# Side-chain swaps in a minibinder against a DUF1330 protein

The target was a DUF1330 domain-containing protein from unclassified Pelagibacteraceae.

Target sequence: MKKSKSKVQNMKKGYLIVRINISDTELFKQYPPLSTKAVEKFGGKYLIRGGTFEVVEGKWPAERTTVVEFESFDKAKEFYNSLEYNEAKKVRQESADTDFILIEGY

Starting binder sequence: SEEEANKAKQAFFLALFEKQSAEYKAELAKEGKGLNKEQAKVFAKLVKEIGENLVKAINGATPDESEDILQISMNDLKKKTKALQ

The two are predicted to dock like this:
């Protein structure tokens, strides 16, 4: 019974999981350097970046899947809403159709 | 120097793209989806054009970013090649 409430709340990781279908390939090529810079600013770690995948059941309608780990769910939210990510976000939204979630880890 | 390292990276990723493009073309032929003579000419132009754009896009990029852009470029080549058939 010694753990502080704030310490327990900060121990769970935060993740972004993104399914990406590129509509403008040349514009989208500008995204990786911009997104990497922003992710690094907030201490994120790419766990999956366009990795090869196989659909074993159901549907996964994505050309690319990206997973990034942050130190907390709050940090993942700070990243997504940051000025540092804003330019990358606009490029991604103009060049690809995406399903983008933030999710707290176990 | 940084300039020399960047040029070496660009040459490395262009060579890798050209190798993967040739492997893809060979896999199509093995699957009975080989390119005819006219399609092969268009494919060669696509490899050159996408390769030139790859080199520009990875200018100043890290190796990890460049690997990501290489994957994007290969997917673009595959989509455009399928459209020839």
């Amino acid at each position: 019974m010694k753990k502080s409430k704030s310490k327990v709340q900060n121990m769970k990781k935060g993740y972004l999981i993104v399914r990406i279908n590129i509509s403008d390939t040349e514009l989208f090529k500008q995204y990786p350097p911009l997104s990497t810079k922003a992710v690094e600013k907030f201490g994120g770690k790419y766990l999956i970046r366009g990795g090869t995948f196989e659909v074993v059941e159901g549907k996964w309608p994505a050309e690319r899947t990206t997973v990034v780990e942050f130190e907390s769910f709050d940090k993942a939210k700070e990243f997504y809403n940051s000025l540092e990510y804003n330019e990358a976000k606009k490029v991604r939204q103009e060049s690809a159709d995406t399903d983008f979630i933030l999710i707290e880890g176990y | 120097s940084e300039e020399e390292a960047n040029k070496a990276k660009q040459a490395f990723f262009l060579a890798l793209f050209e190798k993967q493009s040739a492997e893809y073309k060979a896999e199509l032929a093995k699957e009975g989806k080989g390119l005819n003579k006219e399609q092969a000419k268009v494919f060669a132009k696509l490899v050159k054009e996408i390769g030139e754009n790859l080199v520009k896009a990875i200018n100043g990029a890290t190796p990890d970013e460049s690997e990501d852009i290489l994957q994007i470029s290969m997917n673009d080549l595959k989509k455009k090649t399928k459209a020839l058939q």

Every structure and binding outcome described here was computed rather than measured.

## Step 1: I72Y

With I72Y in place, the binder was predicted to fall far short of the starting design. On binder helix 3, I72 had nestled against target I22, F28 and R64, whereas the variant could not be placed reliably. Tyrosine was probably too bulky or polar for this largely hydrophobic patch. The starting sequence remained the working design.

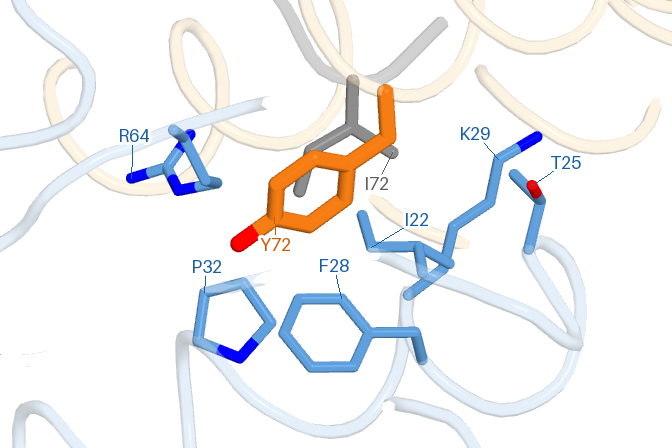
The I72Y swap is shown near target I22, F28 and R64, with the old side chain gray, the new one orange and target residues blue. Each close-up shows one of several predicted models, with close polar atoms joined by dashes; the discussion ignores those that don't recur across predictions.

## Step 2: N53L and I69V

Next came N53L with I69V, which badly hurt predicted binding. Binder N53, on helix 2, had touched target E26, while I69, on helix 3, had rested against target K29 and P32. No dependable model of the complex emerged. Valine may have left a gap, but either swap could have been responsible, and both were dropped.

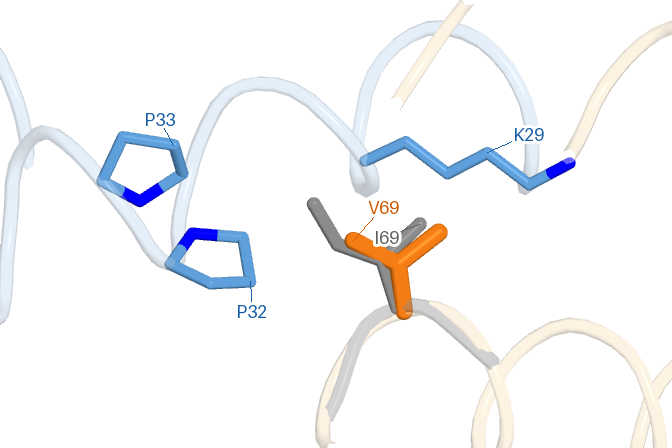
The I69V swap is shown beside target K29, P32 and P33.

## Step 3: I69W

The I69W variant was expected to associate far less readily than the working design and was set aside. Its position on the target was uncertain, so one can only infer that tryptophan's large ring fitted poorly where isoleucine had met target K29 and P32.

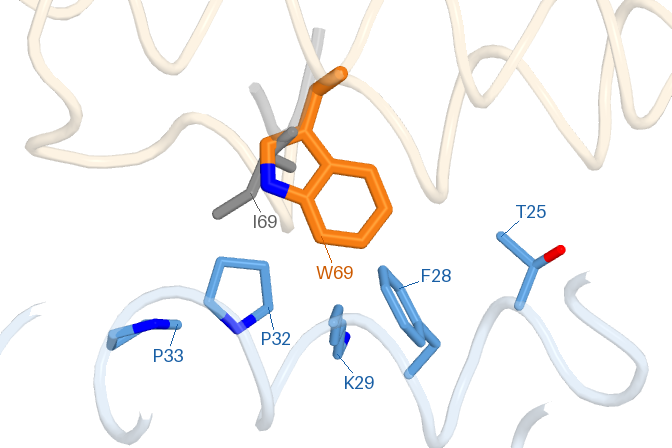
The I69W swap is shown near target F28, K29 and P32.

## Step 4: L54E and D76T

For L54E with D76T, the computed verdict was strongly destabilizing for binding. Binder L54, on helix 2, had only grazed target K29, while D76, on helix 3, had lain against target T25, close to the similarly charged E26. Without a trustworthy complex, the loss could not be traced to either swap. Neither was kept.

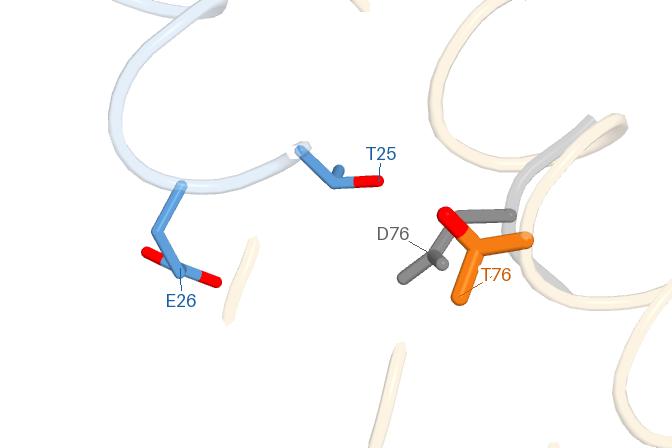
The D76T swap is shown beside target T25 and E26.

## Step 5: A29G

Introducing A29G into binder helix 1 left predicted affinity about the same. Neither residue made a lasting contact with the target, which may explain the tolerance even though glycine tends to loosen helices. The working design retained alanine.

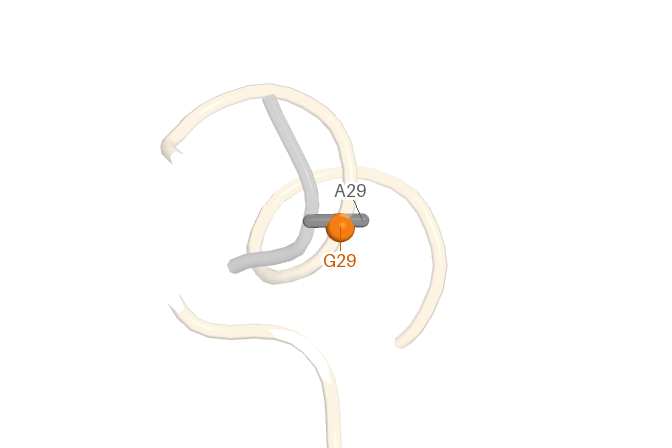
The A29G swap is shown with no target residue close enough to draw.

## Step 6: A57Q

Carrying A57Q, the binder performed far below the working design in the predictions. The small A57, on helix 2, had sat against target K29, and the variant found no convincing placement. There may have been too little room for glutamine, so alanine stayed.

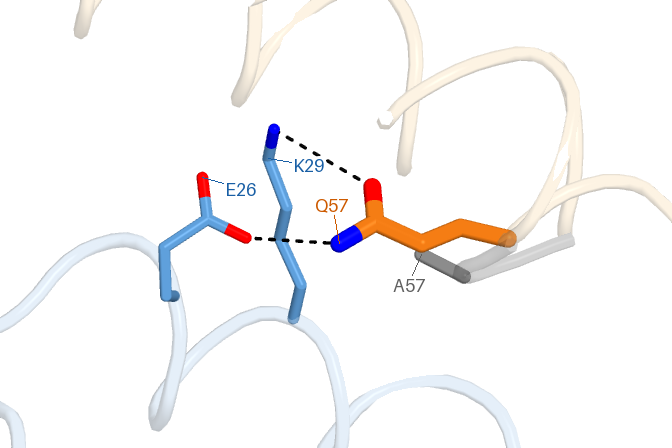
The A57Q swap is shown near target E26 and K29.

## Step 7: D68A

The next swap, D68A, severely weakened modelled binding and was rejected. From binder helix 3, D68 had formed salt bridges with target R49 and R64 and touched P32. Alanine has no charge to offer those arginines, a likely reason that no reliable complex was obtained.

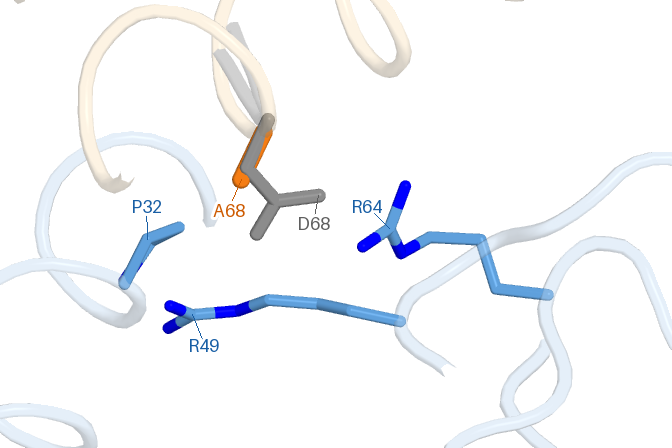
The D68A swap is shown with target P32, R49 and R64.

## Step 8: L54V and D76K

The variant with L54V and D76K was predicted to bind far less readily than the working design. Lysine might seem a better neighbor than aspartate for target E26, yet the binder could not be positioned with confidence. Disturbing the contact between binder D76 and target T25 may have mattered, as may putting a weaker helix former at position 54. Both swaps were discarded.

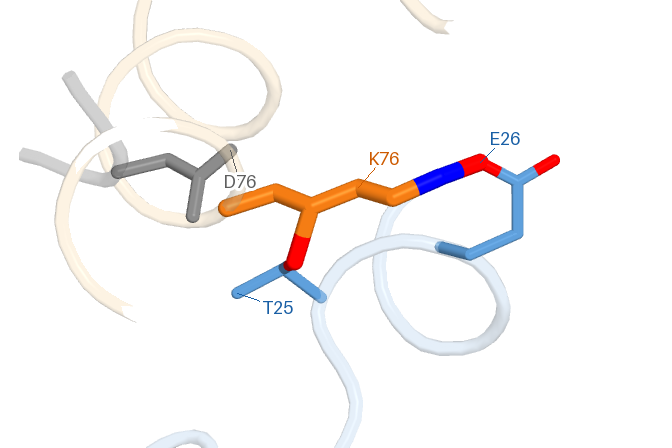
The D76K swap is shown beside target T25 and E26.

## Step 9: E65D

The computed verdict on E65D was stabilizing for binding. On binder helix 3, aspartate preserved glutamate's contacts with target P33 and T36, and added a hydrogen bond to T36 and a salt bridge with R49. Shortening the side chain by one carbon apparently put the same charge in a better place. This variant became the working design.

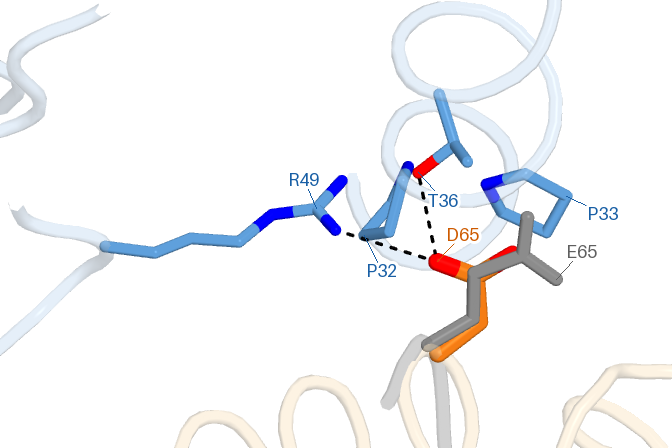
The E65D swap is shown with target P33, T36 and R49.

## Step 10: N53V and S73D

Introducing N53V and S73D lowered predicted affinity, and neither was retained. On binder helix 3, D73 replaced serine's hydrogen bond to target K29 with a salt bridge. However, binder V53 lost the contact with target E26 and only brushed K29, while binder Q71 lost its hydrogen bond to the backbone of target G50. These losses may have outweighed the new charge pair.

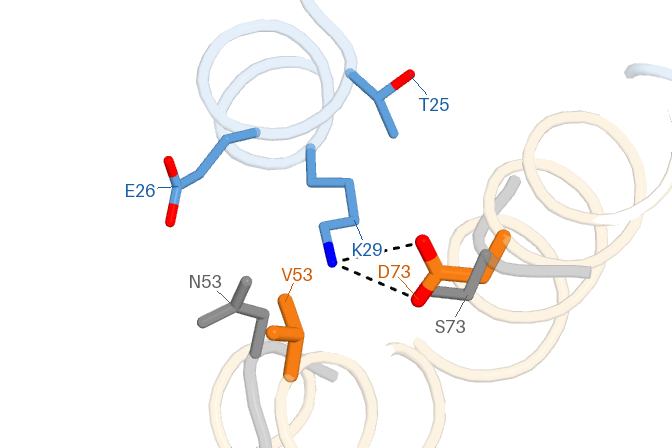
The S73D and N53V swaps are shown near target T25, E26 and K29.

## Step 11: K79M

With K79M on helix 3, the binder was predicted to underperform the working design. Methionine still touched target E63 but could not reproduce lysine's salt bridge, and binder D76 lost a hydrogen bond to target T25. The positive charge appeared useful here, and lysine stayed.

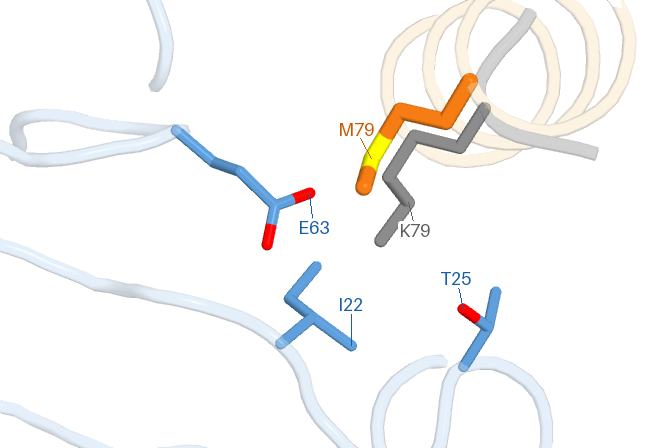
The K79M swap is shown with target I22, T25 and E63.

## Step 12: N53R and D76Y

Then came N53R with D76Y, a pair that hurt predicted binding and was dropped. Binder R53 touched target E26 as asparagine had, without forming a salt bridge. Binder Y76 still lay against target T25 but lacked aspartate's hydrogen bond to it. That loss may have cost more than was gained by removing a negative charge near target E26, although neither swap was tested alone.

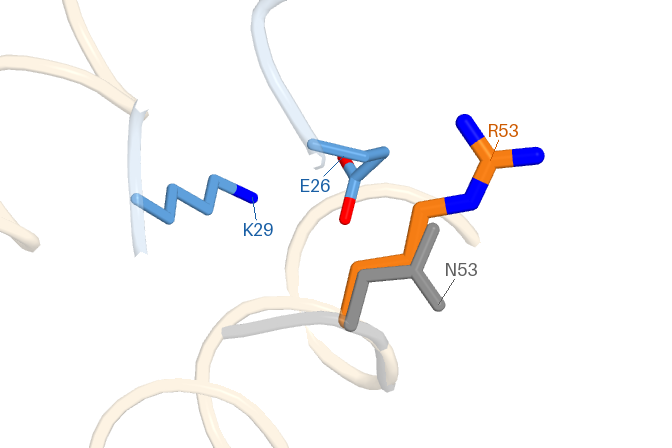
The N53R swap is shown beside target E26 and K29.

## Step 13: D65F

The D65F variant was expected to associate far less readily than the working design. Phenylalanine covered target P32, P33 and T36 but gave up the T36 hydrogen bond and R49 salt bridge. Binder I69 and I72 also lost contact with target P32 and R64, respectively. Polar interactions seemed more valuable than a hydrophobic ring here, and D65 remained.

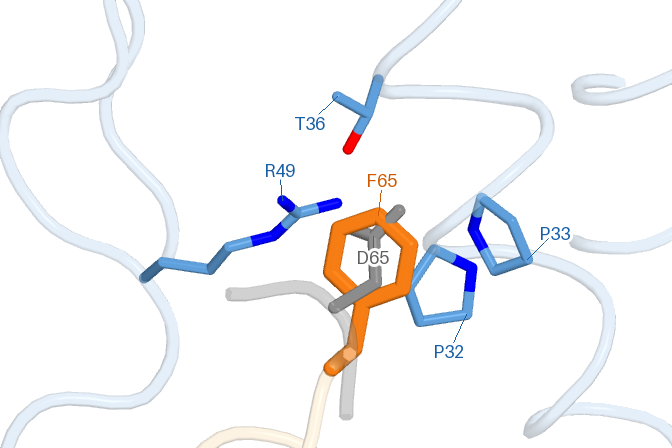
The D65F swap is shown with target P32, P33, T36 and R49.

## Step 14: I69Y

I69Y was computed to be strongly destabilizing for binding and was rejected. Tyrosine kept the contacts with target K29 and P32 and hydrogen-bonded to the K29 backbone. Elsewhere, binder Q71 lost a hydrogen bond to the target backbone while K79 gained one. These contacts did not explain so large a drop, though the earlier tryptophan result also suggested that large rings suited this position poorly.

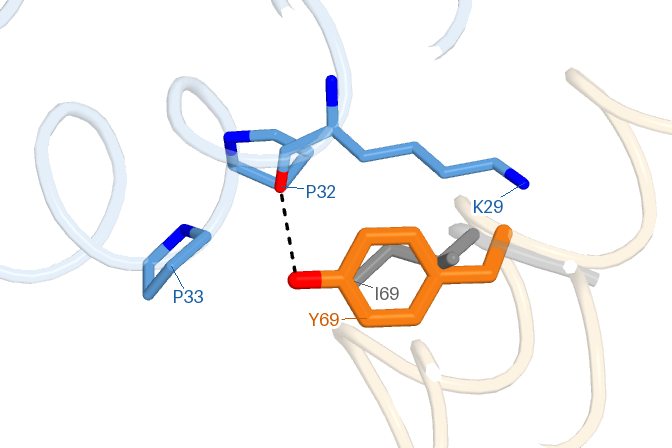
The I69Y swap is shown beside target K29, P32 and P33.

## Step 15: D76L

Introducing D76L sharply decreased predicted affinity, so aspartate stayed. Leucine removed the like charge near target E26 and still touched T25, but could not hydrogen-bond to it. Binder I72 also lost contact with target I22. Together with the paired swaps to threonine, lysine and tyrosine, this suggested that aspartate's particular fit outweighed any repulsion.

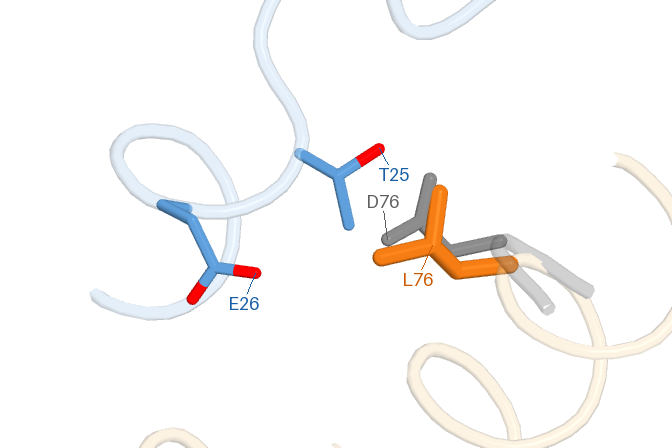
The D76L swap is shown beside target T25 and E26.

## Step 16: N53S and S73A

With N53S and S73A in place, the binder roughly matched the working design in predicted binding. Binder S53 made hydrogen bonds to target E26 and K29, while A73 gave up serine's bond to that same lysine. A gain and a loss may have cancelled out. The pair was not adopted.

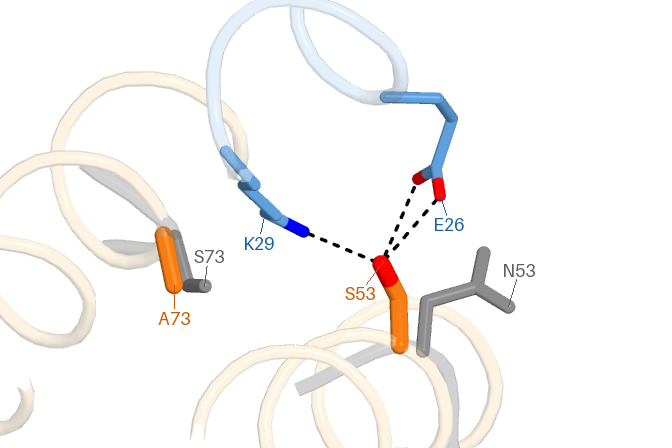
The N53S and S73A swaps are shown with target E26 and K29.

## Step 17: E18K

The next swap, E18K, made little difference to modelled binding and was not carried forward. Neither side chain at this site on binder helix 1 steadily engaged the target, which probably explained why reversing the charge was tolerated.

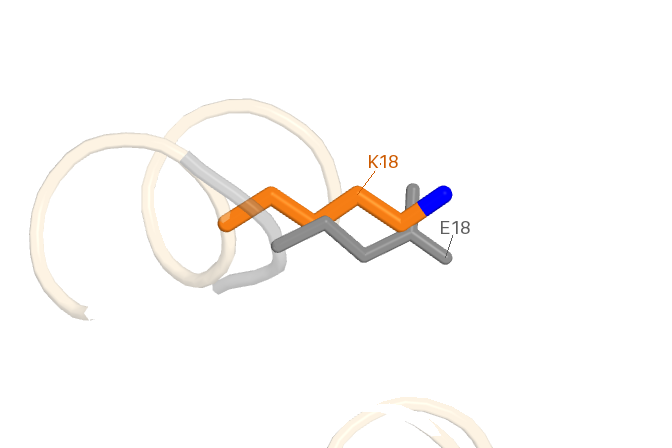
The E18K swap is shown with no target residue near enough to include.

## Step 18: N75L

The N75L variant was predicted to associate more readily than the working design and replaced it. On binder helix 3, asparagine had scarcely reached target E63, whereas leucine settled against both E63 and R64, plausibly along the nonpolar stems of their side chains. Binder K79 gained a hydrogen bond to the backbone of target I22, although binder Q71 lost its contacts with target G50.

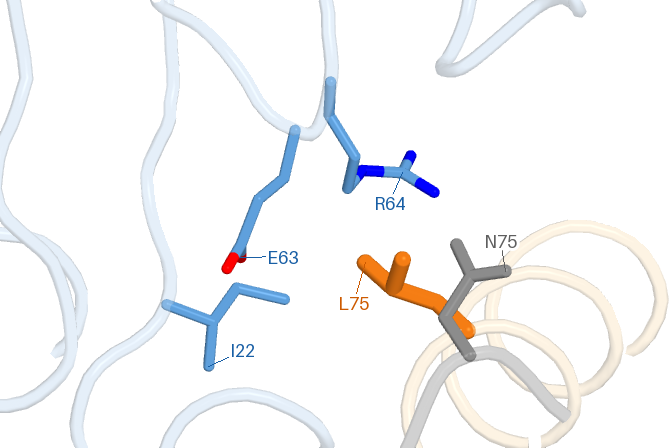
The N75L swap is shown with target I22, E63 and R64.

## Step 19: N53S and A61V

For N53S with A61V, the computed verdict was stabilizing for binding, and both were kept. Binder S53 again hydrogen-bonded to target E26 and K29, this time with binder S73 retained. In a binder loop, V61 reached target P33, where alanine had made no steady contact, and binder I72 added a contact with target P32. Either swap or both could have supplied the gain.

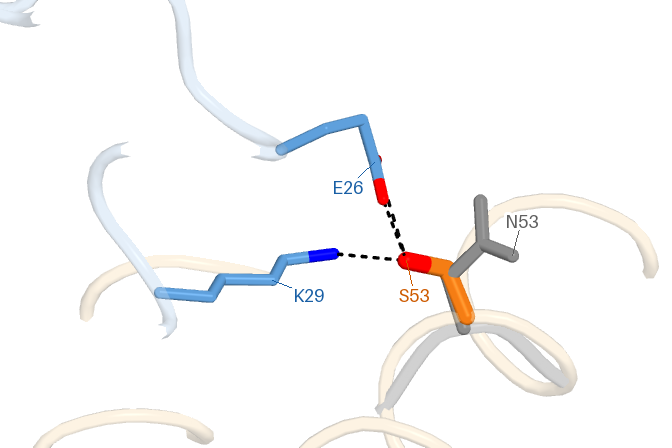
The N53S swap is shown beside target E26 and K29.

## The final design and what this target wants

The best design carried N53S, A61V, E65D and N75L. It ranked far above the start in predicted binding, with a confidently modelled interface.

Final binder sequence: SEEEANKAKQAFFLALFEKQSAEYKAELAKEGKGLNKEQAKVFAKLVKEIGESLVKAINGVTPDDSEDILQISMLDLKKKTKALQ

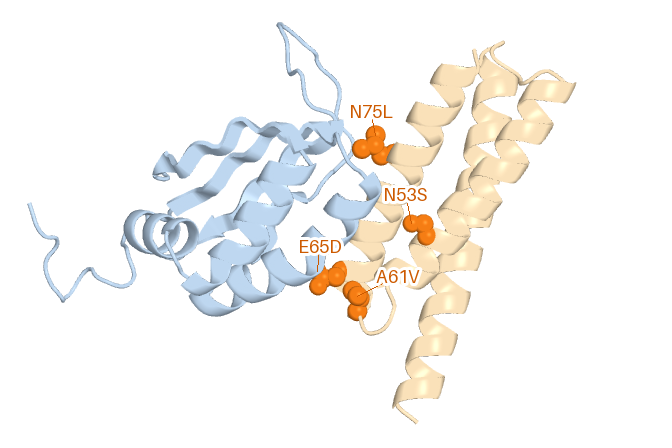
The final complex is shown with the target pale blue, the binder pale orange and side chains that differ from the start as orange spheres.

The predictions favored an interface carried mainly by binder helix 3. Its aliphatic side chains supplied close packing: I69 against target K29 and P32, I72 against target I22, F28, P32 and R64, and L75 against target E63 and R64.

Around them, the predictions favored well-placed charges. Binder D65 paired with target T36 and R49, binder D68 with target R49 and R64, and binder K79 with target E63. Binder D76 was preferred beside target T25 despite the nearby acid. Outside that helix, the favored combination was a small hydrogen-bonding serine at binder position 53, alanine at 57 and valine at 61.

The swaps to avoid, by these predictions, were aromatic rings at binder positions 65, 69 and 72, a longer side chain such as glutamine at 57, and removal of the charges at 68, 76 or 79.